Substitutions in a minibinder designed against a Vgr related protein

The target was a Vgr related protein from Synechococcales, possibly a single domain of it: MEMIPYLSPASQEVLTIVSSRVRILENGPACNQYDIFGFFSAPRRELTICSSRILSFGQPERDFNETLLHESVHVAQACRSQFRSLWAFGIKRSAMPLSAAKAADLKKVLAFDSQLAQIDREAFYMENKPELVRFVVRKYCF

The starting design was a minibinder of 90 residues: MSEKEKILEEFKESLLEILLKSKKSKLSKKEAEEAANDFLNFFQGEFYGSGSGGGSFLNAIFMKYDLDDEDFEAIRKVYKEYKKKKKKLQ

In silico complex, binder last:
């Protein structure tokens, strides 16, 4: 996997744990169709990292770690429902401060549905907190 | 066909109508069908991800199909109707 040299030891541990519950993919058709660095599919049980896009357009050490951790939060949210959907953990919004850039990224989602926005807010909040991601994955997927 | 399936199909048809009538985006019927499916996948919680620079999948759909604020408000309105109907079934 192209991402592994850029992952911190904590992110590699998360990758190992999450890979026992979902397929881990690098690249693929969706990475060429959308302007994204990664995505998670609950019904397919697939976590995809758009490694070629990150290497071409991103900052690999930051973006491989943040993308993997972000999507791993969604894995934990999916484990809560046995992969039928994503169930937010329910962390209060005031307990999850985001940078202005990340809050702006959620603006359209929030206008549609506060529950969908909560799901993404949890992932954006945790994507730079690998120990918290490990905790929620262990708590809800095992 | 269950009532739940009827409500979802009506929502998809409403999305398709909006997408075909978009003033900014000149989508073919095939492209409008693809966009409607992308929105359905997002709204049902089946795909979540970071976009380039950390954006949501919703933003990625809007960029891919070149949708504007008028399209956004129309889609938001039919989504709210869908959510109301879905909640009444529970």
């Amino acid at each position: 996997m192209e991402m592994i040299p850029y992952l911190s030891p904590a992110s590699q541990e998360v990758l190992t744990i999450v890979s026992s519950r979902v397929r881990i993919l690098e690249n693929g058709p969706a990475c060429n169709q959308y302007d994204i660095f990664g995505f998670f599919s609950a019904p397919r049980r697939e976590l995809t990292i758009c490694s070629s896009r990150i290497l071409s357009f991103g900052q690999p050490e930051r973006d491989f770690n943040e993308t993997l951790l972000h999507e791993s939060v969604h894995v934990a949210q999916a484990c809560r429902s046995q992969f039928r959907s994503l169930w937010a953990f329910g962390i209060k919004r005031s307990a999850m401060p985001l940078s202005a850039a990340k809050a702006a990224d959620l603006k359209k989602v929030l206008a549609f549905d506060s529950q969908l926005a909560q799901i993404d807010r949890e992932a954006f909040y945790m994507e730079n907190k690998p120990e918290l991601v490990r905790f929620v994955v262990r708590k809800y997927c095992f | 066909m269950s009532e739940k399936e009827k409500i979802l199909e009506e929502f998809k048809e409403s999305l398709l109508e909006i997408l075909l009538k978009s003033k900014k985006s000149k989508l073919s019927k095939k492209e409008a069908e693809e966009a409607a499916n992308d929105f359905l996948n997002f709204f049902q919680g089946e795909f979540y991800g970071s976009g380039s620079g950390g954006g949501s999948f919703l933003n990625a759909i809007f960029m891919k199909y070149d949708l504007d604020d008028e399209d956004f408000e129309a889609i938001r309105k039919v989504y709210k109707e869908y959510k109301k109907k879905k909640k009444k079934l529970q």

The site had two main parts. Along one, the binder's strand (residues 47 to 51) paired with the target strand F37 to S41, beside a target loop carrying Y34 and D35. At the other, the binder's helices gathered around a target helix presenting K108, V109, A111 and F112, with D113 and L116 just beyond. All structures and outcomes described here are a model's predictions, plausible but untested by experiment.

Each mutant was made from the best design so far, called the parent, and compared with it. All substitutions were in the binder.

Mutant 1. The substitutions E31Q, Y48S and F57M were made together. On the target, Y48 had paired with the F40 backbone and lain against H74, L86 and I119, F57 had touched Y34, and E31 had no lasting partner. The mutant came out ahead in the prediction and became the parent. S48 kept the pairing and the L86 contact, M57 met target I36, and Q31 stayed free. Backbone bonds were gained at binder G45 and lost at S50, so smaller side chains may have let the strand settle differently, although no single substitution could be credited.

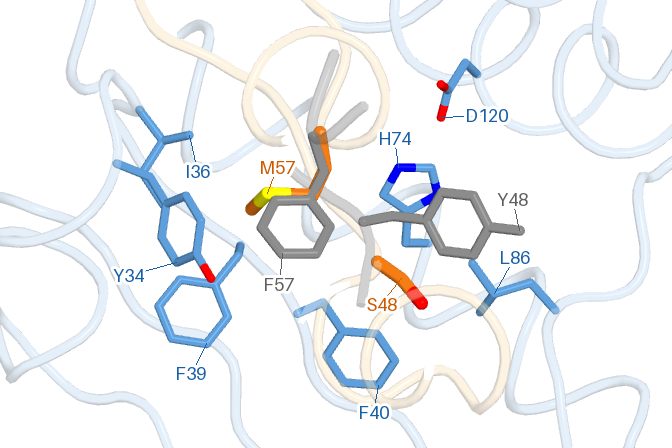
Y48S and F57M near target Y34, I36, F40 and L86, with old side chains in gray, new ones in orange and target residues in blue. Only one of the repeated predictions is pictured each time, with dashes for its possible hydrogen bonds; only those that persist from model to model count as bonds in the text.

Mutant 2. F47V replaced a ring on the binder's strand that had rested on target Y34 and F39. The calculation favored the change, and it was kept. V47 touched target F39 and S41, while binder G45, E46 and S48 formed new hydrogen bonds to target L86, A42 and H74, respectively. Valine is β-branched and suits an extended backbone, which probably helped align the strand.

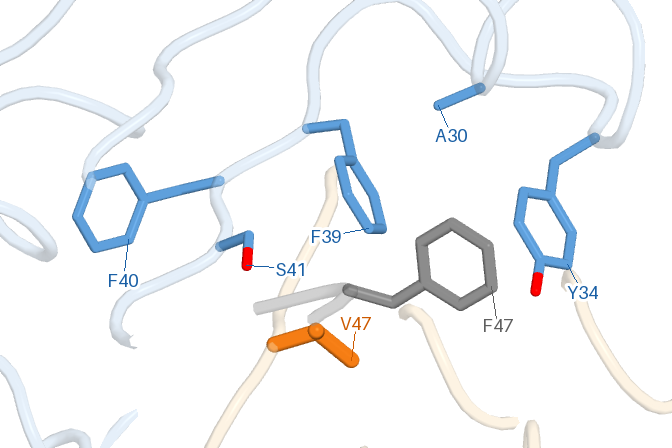
F47V beside target Y34, F39 and S41.

Mutant 3. In helix 3, K64F exchanged a lysine lying against target Q33 and Y34 for an aromatic residue. It was predicted to be harmless but no improvement, and the parent stood. F64 kept both partners, suggesting that the contact did not depend on charge. New hydrogen bonds from binder D38 and Y65 to target Q33 brought no evident benefit.

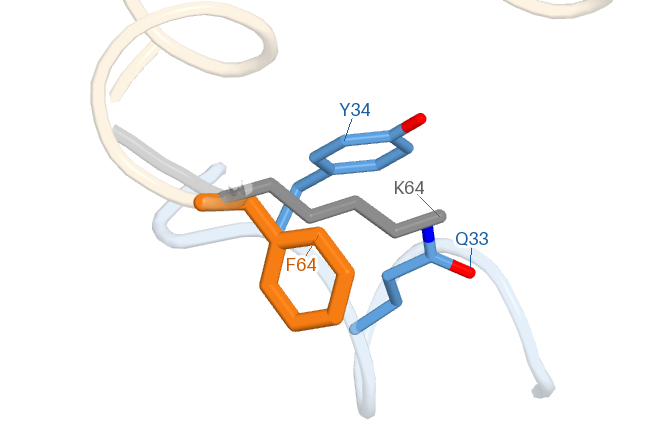
K64F beside target Q33 and Y34.

Mutant 4. I61L reshaped a helix 3 side chain that had only grazed target Y34. The mutant came out level in the prediction and was not adopted. L61 sat more fully against Y34, but extra packing on a ring that the binder already touched seemed to add little.

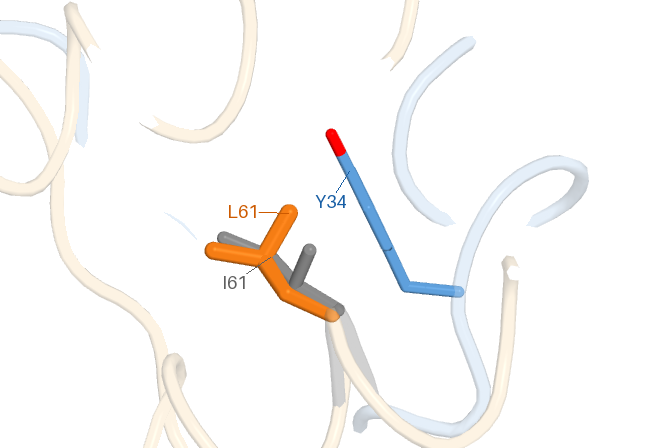
I61L next to target Y34.

Mutant 5. G55A was combined with L58A. The loop glycine had been in faint contact with target D105 and F124, whereas the helix 3 leucine had nestled among target K108, V109 and F112. The pair was disfavored by the calculation and dropped. A58 scarcely reached V109, and new contacts from binder F62 to target K108 and F112 did not compensate. Lost hydrophobic packing was the likely cause, although a stiffer loop may have contributed.

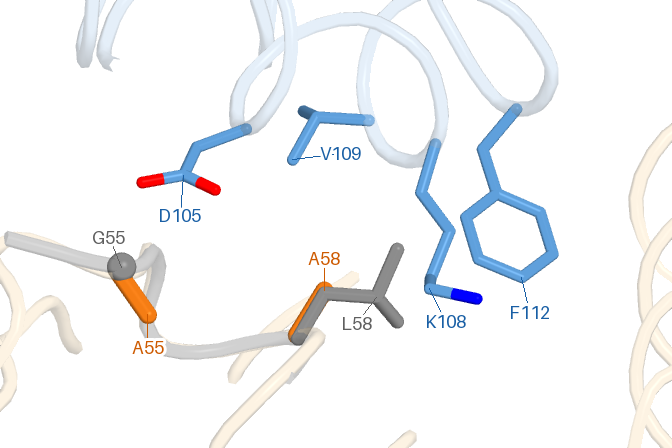
L58A and G55A with target D105, K108, V109 and F112.

Mutant 6. S50K and N59D introduced two charges. In the parent, S50 was again paired with the backbone of target F37 and G38, touched H70 and hydrogen-bonded to E71; N59 brushed target D105 and K108. The combination was predicted to be helpful and was carried forward. K50 kept the pairing, lay along target H70 and F124, and formed salt bridges with E66 and E127. D59 met target K108, and binder S52 gained hydrogen bonds to target D35. A long side chain delivering positive charge to two glutamates plausibly explained the gain, though it was not tested alone.

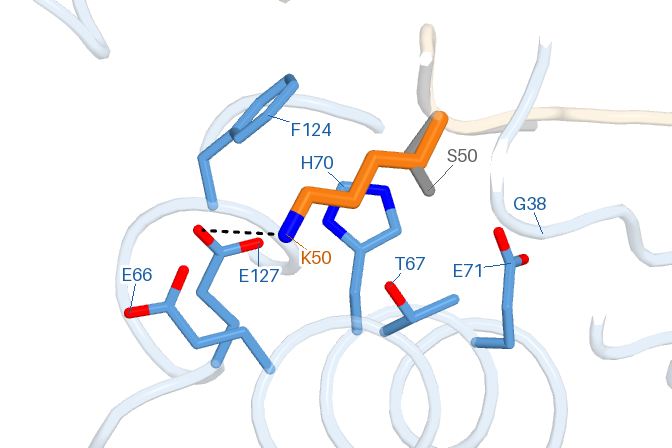
S50K among target E66, H70, E71, F124 and E127.

Mutant 7. F43E and L58N made two hydrophobic positions polar. Both had touched target F112, and L58 had also met target K108 and V109. This mutant came out far behind in the prediction. E43 only skimmed target L116, and N58 retained F112 alone. Polar groups are costly to remove from water and probably made a poor cover for this nonpolar patch.

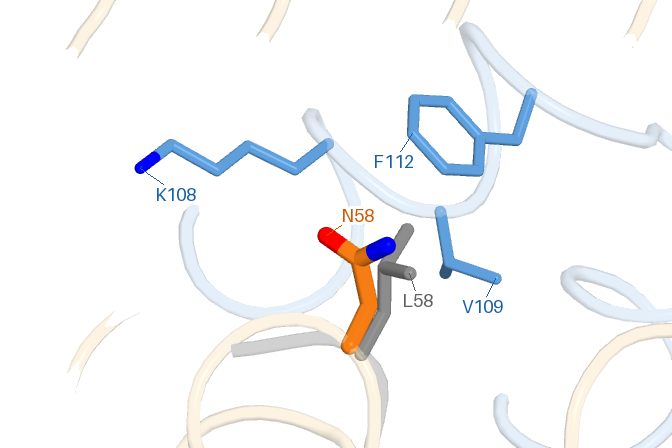
L58N facing target K108, V109 and F112.

Mutant 8. F42G was paired with K50L. F42, in helix 2, had covered target V109 and L116, and K50 had bridged to target E66 and E127. The calculation strongly disfavored the result. G42 made almost no contact, while L50 kept the strand pairing and touched target T67, H70 and F124 without the salt bridges. Either loss could have been responsible, and glycine may also have loosened the helix.

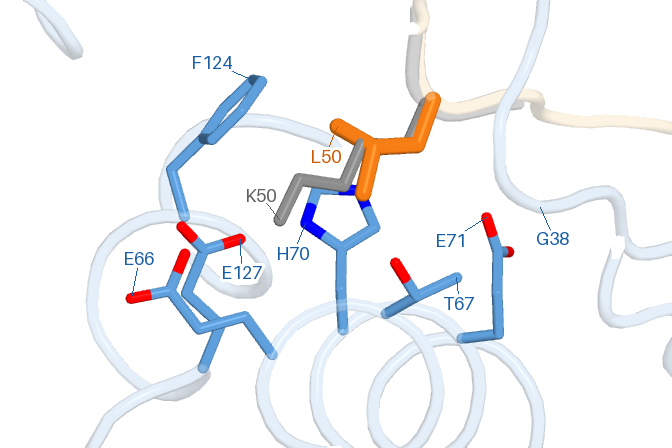
K50L among target E66, T67, H70, F124 and E127.

Mutant 9. E46P and R76M altered the loop before the strand and helix 4. E46 had bonded to the backbone of target A42 and touched P43; R76 had bonded to the backbone of target A111 and touched F112. The pair was predicted to be very harmful. No reliable placement of the binder emerged, so contacts could not explain the result. On chemical grounds, proline lacks a backbone NH and methionine lacks arginine's hydrogen-bond donors, and either might have mattered.

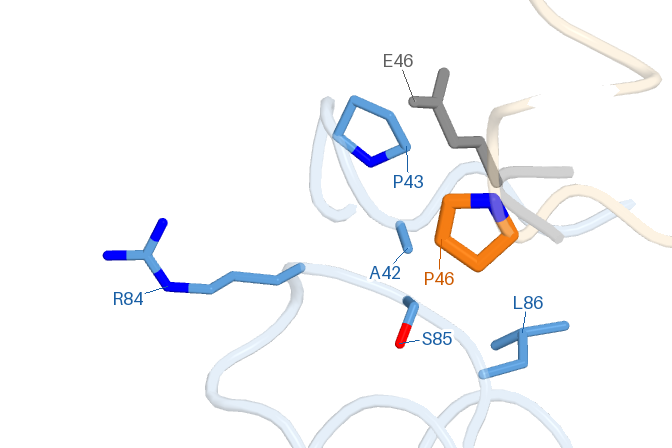
E46P with target A42, P43 and L86.

Mutant 10. The next substitutions were S48H and A60V. S48 had hydrogen-bonded to target F40, H74 and D120, and A60 had touched target Y34. The prediction was essentially unchanged, and the parent was retained. H48 kept the bonds to F40 and D120 and lay against target H74, L86 and I119, while V60 added target I36. Both positions apparently had room for more bulk, though small losses elsewhere may have offset it.

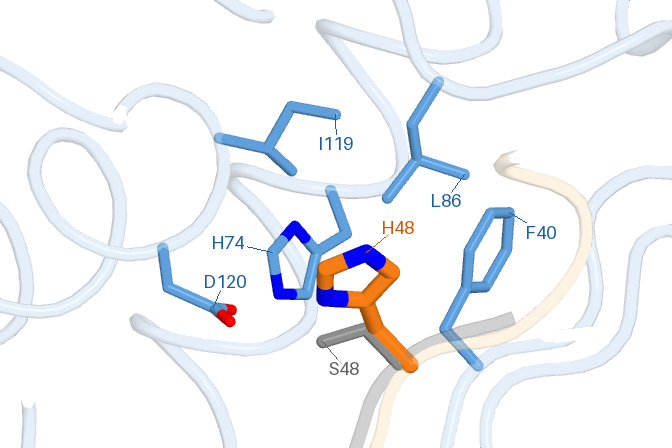
S48H near target F40, H74, L86, I119 and D120.

Mutant 11. E46M, S52G and L58K were introduced at once. On the target, E46 had engaged A42 and P43, S52 had bonded to D35 and touched I36, F37 and R53, and L58 had met K108, V109 and F112. The mutant fell far behind in the prediction. M46 preserved its contacts, but G52 lost nearly all of them, and K58 placed a positive charge near target K108. Binder D59 also approached target D105, so repulsion and a loosened loop were both plausible causes.

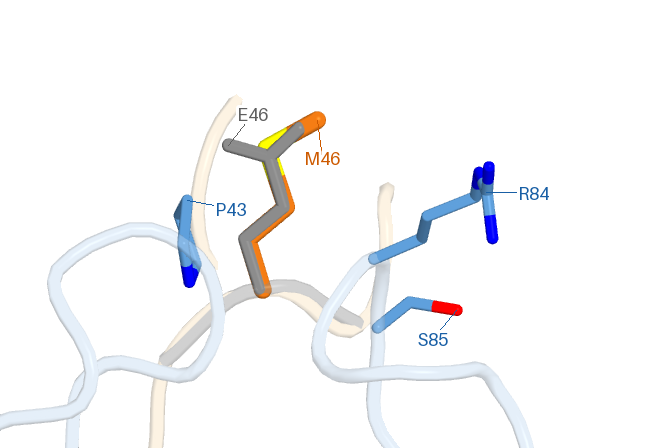
E46M near target P43, R84 and S85.

Mutant 12. S52A and R76P replaced side chains that had hydrogen-bonded to target D35 and the target A111 backbone, respectively. Together they were predicted to be harmful. A52 kept its backbone bond and packing but lost the hydroxyl's bonds, P76 touched only target F112, and binder Y79 lost its bond to target D113. Besides removing hydrogen bonds, the pair put a proline within helix 4, which may have distorted it.

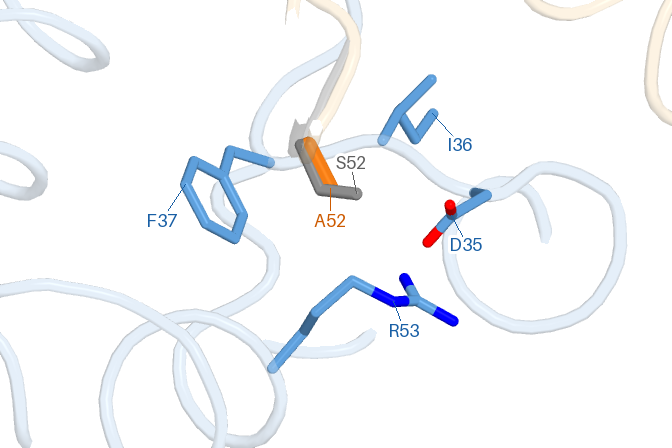
S52A with target D35, I36, F37 and R53.

Mutant 13. F72I and K80Q both lay in helix 4. F72 had spanned target K108, A111 and F112, and K80 had just reached the latter two. The calculation had no clear preference, so the parent remained. I72 touched only F112, and Q80 bonded to that residue's backbone. Gains nearby, including a salt bridge from binder D59 to target K108, may have balanced the missing ring.

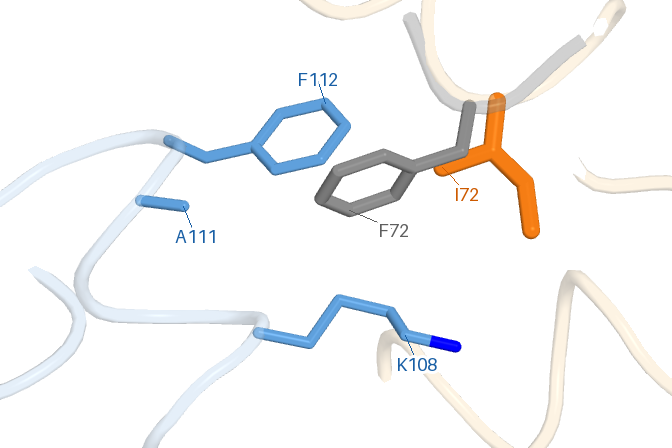
F72I facing target K108, A111 and F112.

Mutant 14. S56R and M63K added two positive charges. S56 had sat loosely near target D105, V109 and D120, and M63 had rested on target D35. The mutant was heavily disfavored by the calculation. Yet R56 formed a salt bridge with target D105 and touched V109 and F124, and K63 formed one with target D35. These contacts did not explain the result, although losses at binder K50 and S52 hinted at crowding.

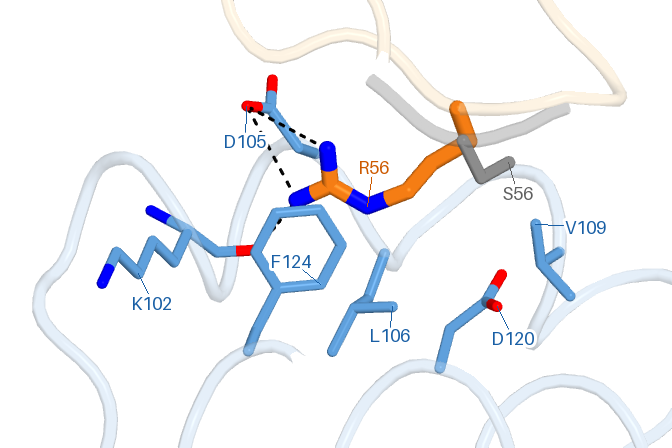
S56R among target D105, V109, D120 and F124.

Mutant 15. E46R, S52P and R76K changed residues that had hydrogen-bonded to target A42, D35 and A111, respectively. The set was predicted to be harmless, with no gain to carry forward. R46 kept the old contacts, P52 touched target D35 and F37 without hydrogen bonds, and K76 lay against target A111 and F112 while binder K80 took over the bond to A111. The bonds made by S52 thus appeared dispensable, at least in this combination.

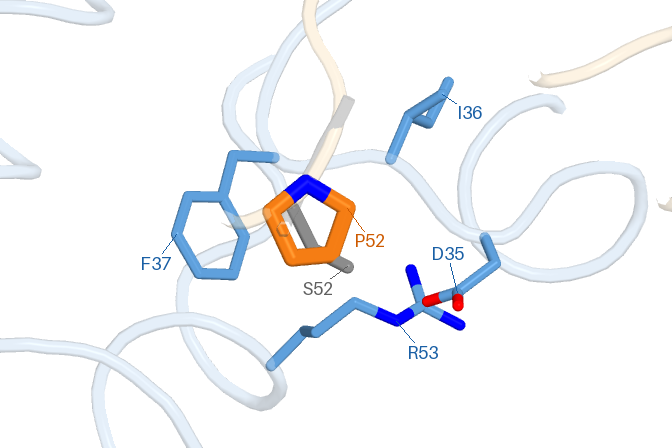
S52P with target D35, I36, F37 and R53.

Mutant 16. K50R, G51Q and F72L came next. On the target, K50 had bridged to E66 and E127, G51 had skirted D35 to F37, and F72 had covered K108, A111 and F112. The mutant drew level in the prediction and was set aside. R50 kept both salt bridges but came near the like charge of target K102, Q51 added little, and L72 lost only A111. Conserving charge at 50 and hydrophobicity at 72 probably preserved the fit.

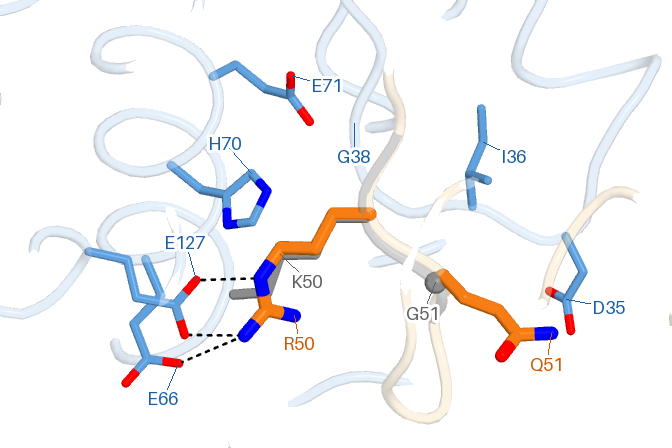
K50R and G51Q near target D35, I36, E66, H70 and E127.

Mutant 17. V47T was combined with K83E. V47 had touched target F39 and S41, and K83, in helix 4, had formed a salt bridge with target D113. The mutant came out ahead in the prediction and replaced the parent. T47 kept both contacts, whereas E83 had no stable partner. Binder K80 now met target D113, F43 reached target L116, and R76 bonded to the target F112 backbone. Threonine retains β-branching and may suit the polar S41, or helix 4 may have seated better; the two effects were not separated.

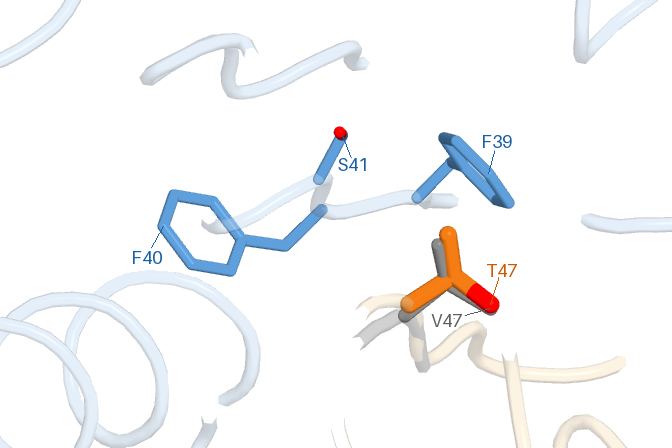
V47T beside target F39, F40 and S41.

Mutant 18. D38S and R76E affected helices 2 and 4. D38 had hydrogen-bonded to target Y34, and R76 to the backbone of target A111 and F112. The pair was predicted to be severely harmful. The binder shifted on the target, leaving S38 in marginal contact with F112 and E76 without a steady partner. Glutamate cannot donate hydrogen bonds to carbonyls at the end of a helix, which offered one explanation; losing the bond to Y34 offered another.

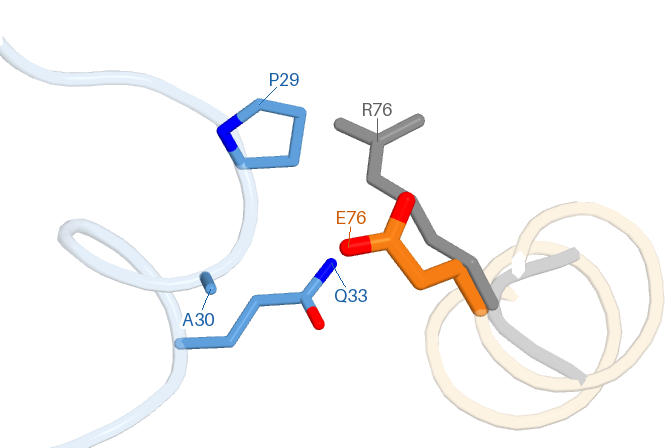
R76E with target P29, A30 and Q33, the old binder being superimposed on the new pose.

Mutant 19. G45N, G55L and K64A were made together. The loop glycines had bonded through their backbones to target L86 and D105, respectively, and K64 had touched target Q33 and Y34. The mutant came out behind in the prediction. N45 kept its bond and added target I119, L55 touched D105 without bonding, and A64 retained only Y34. The loops may have needed glycine's flexibility, but the individual effects were unresolved.

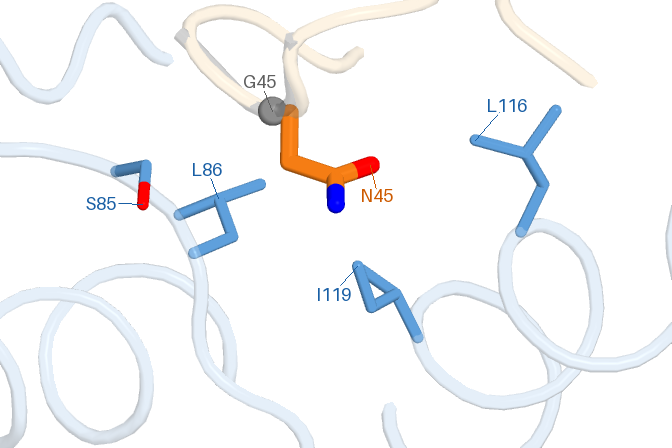
G45N near target S85, L86, L116 and I119.

The best design was mutant 17, which differed from the start by E31Q, F47T (by way of valine), Y48S, S50K, F57M, N59D and K83E. It came out far ahead of the starting design in the prediction, with a confidently modelled interface.

Its sequence was: MSEKEKILEEFKESLLEILLKSKKSKLSKKQAEEAANDFLNFFQGETSGKGSGGGSMLDAIFMKYDLDDEDFEAIRKVYKEYEKKKKKLQ

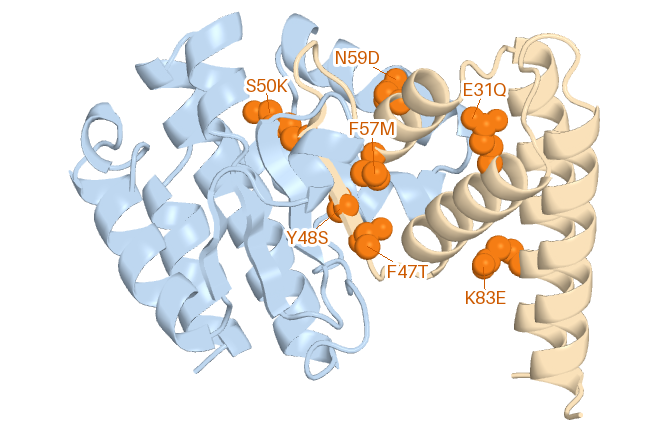
The final complex, with the target in pale blue, the binder in pale orange and side chains that differ from the start as orange spheres.

Overall, the predictions favored a binder whose residues 46 to 52 paired with the target backbone from A42 to D35. Within that stretch they preferred valine or threonine to phenylalanine at 47, and accepted serine or histidine at 48, facing target H74 and D120. At 50 they favored a long positive side chain, lysine or arginine, reaching target E66 and E127.

Over target V109, F112 and L116, the calculation favored hydrophobic cover from binder F42, F43 and L58, with smaller nonpolar residues tolerated at 72. Arginine or lysine at binder position 76 suited the end of that target helix, while binder D38 and M57 flanked target Y34. The disfavored mutants had shrunk the residues at 42 or 58, made 43 or 58 polar, removed the positive charge at 50 or 76, or placed proline at 46 or within helix 4. Others had enlarged the small loop residues at 45, 55 or 56. Each of those changes came with other substitutions, so they marked patterns to avoid in the predictions rather than isolated causes.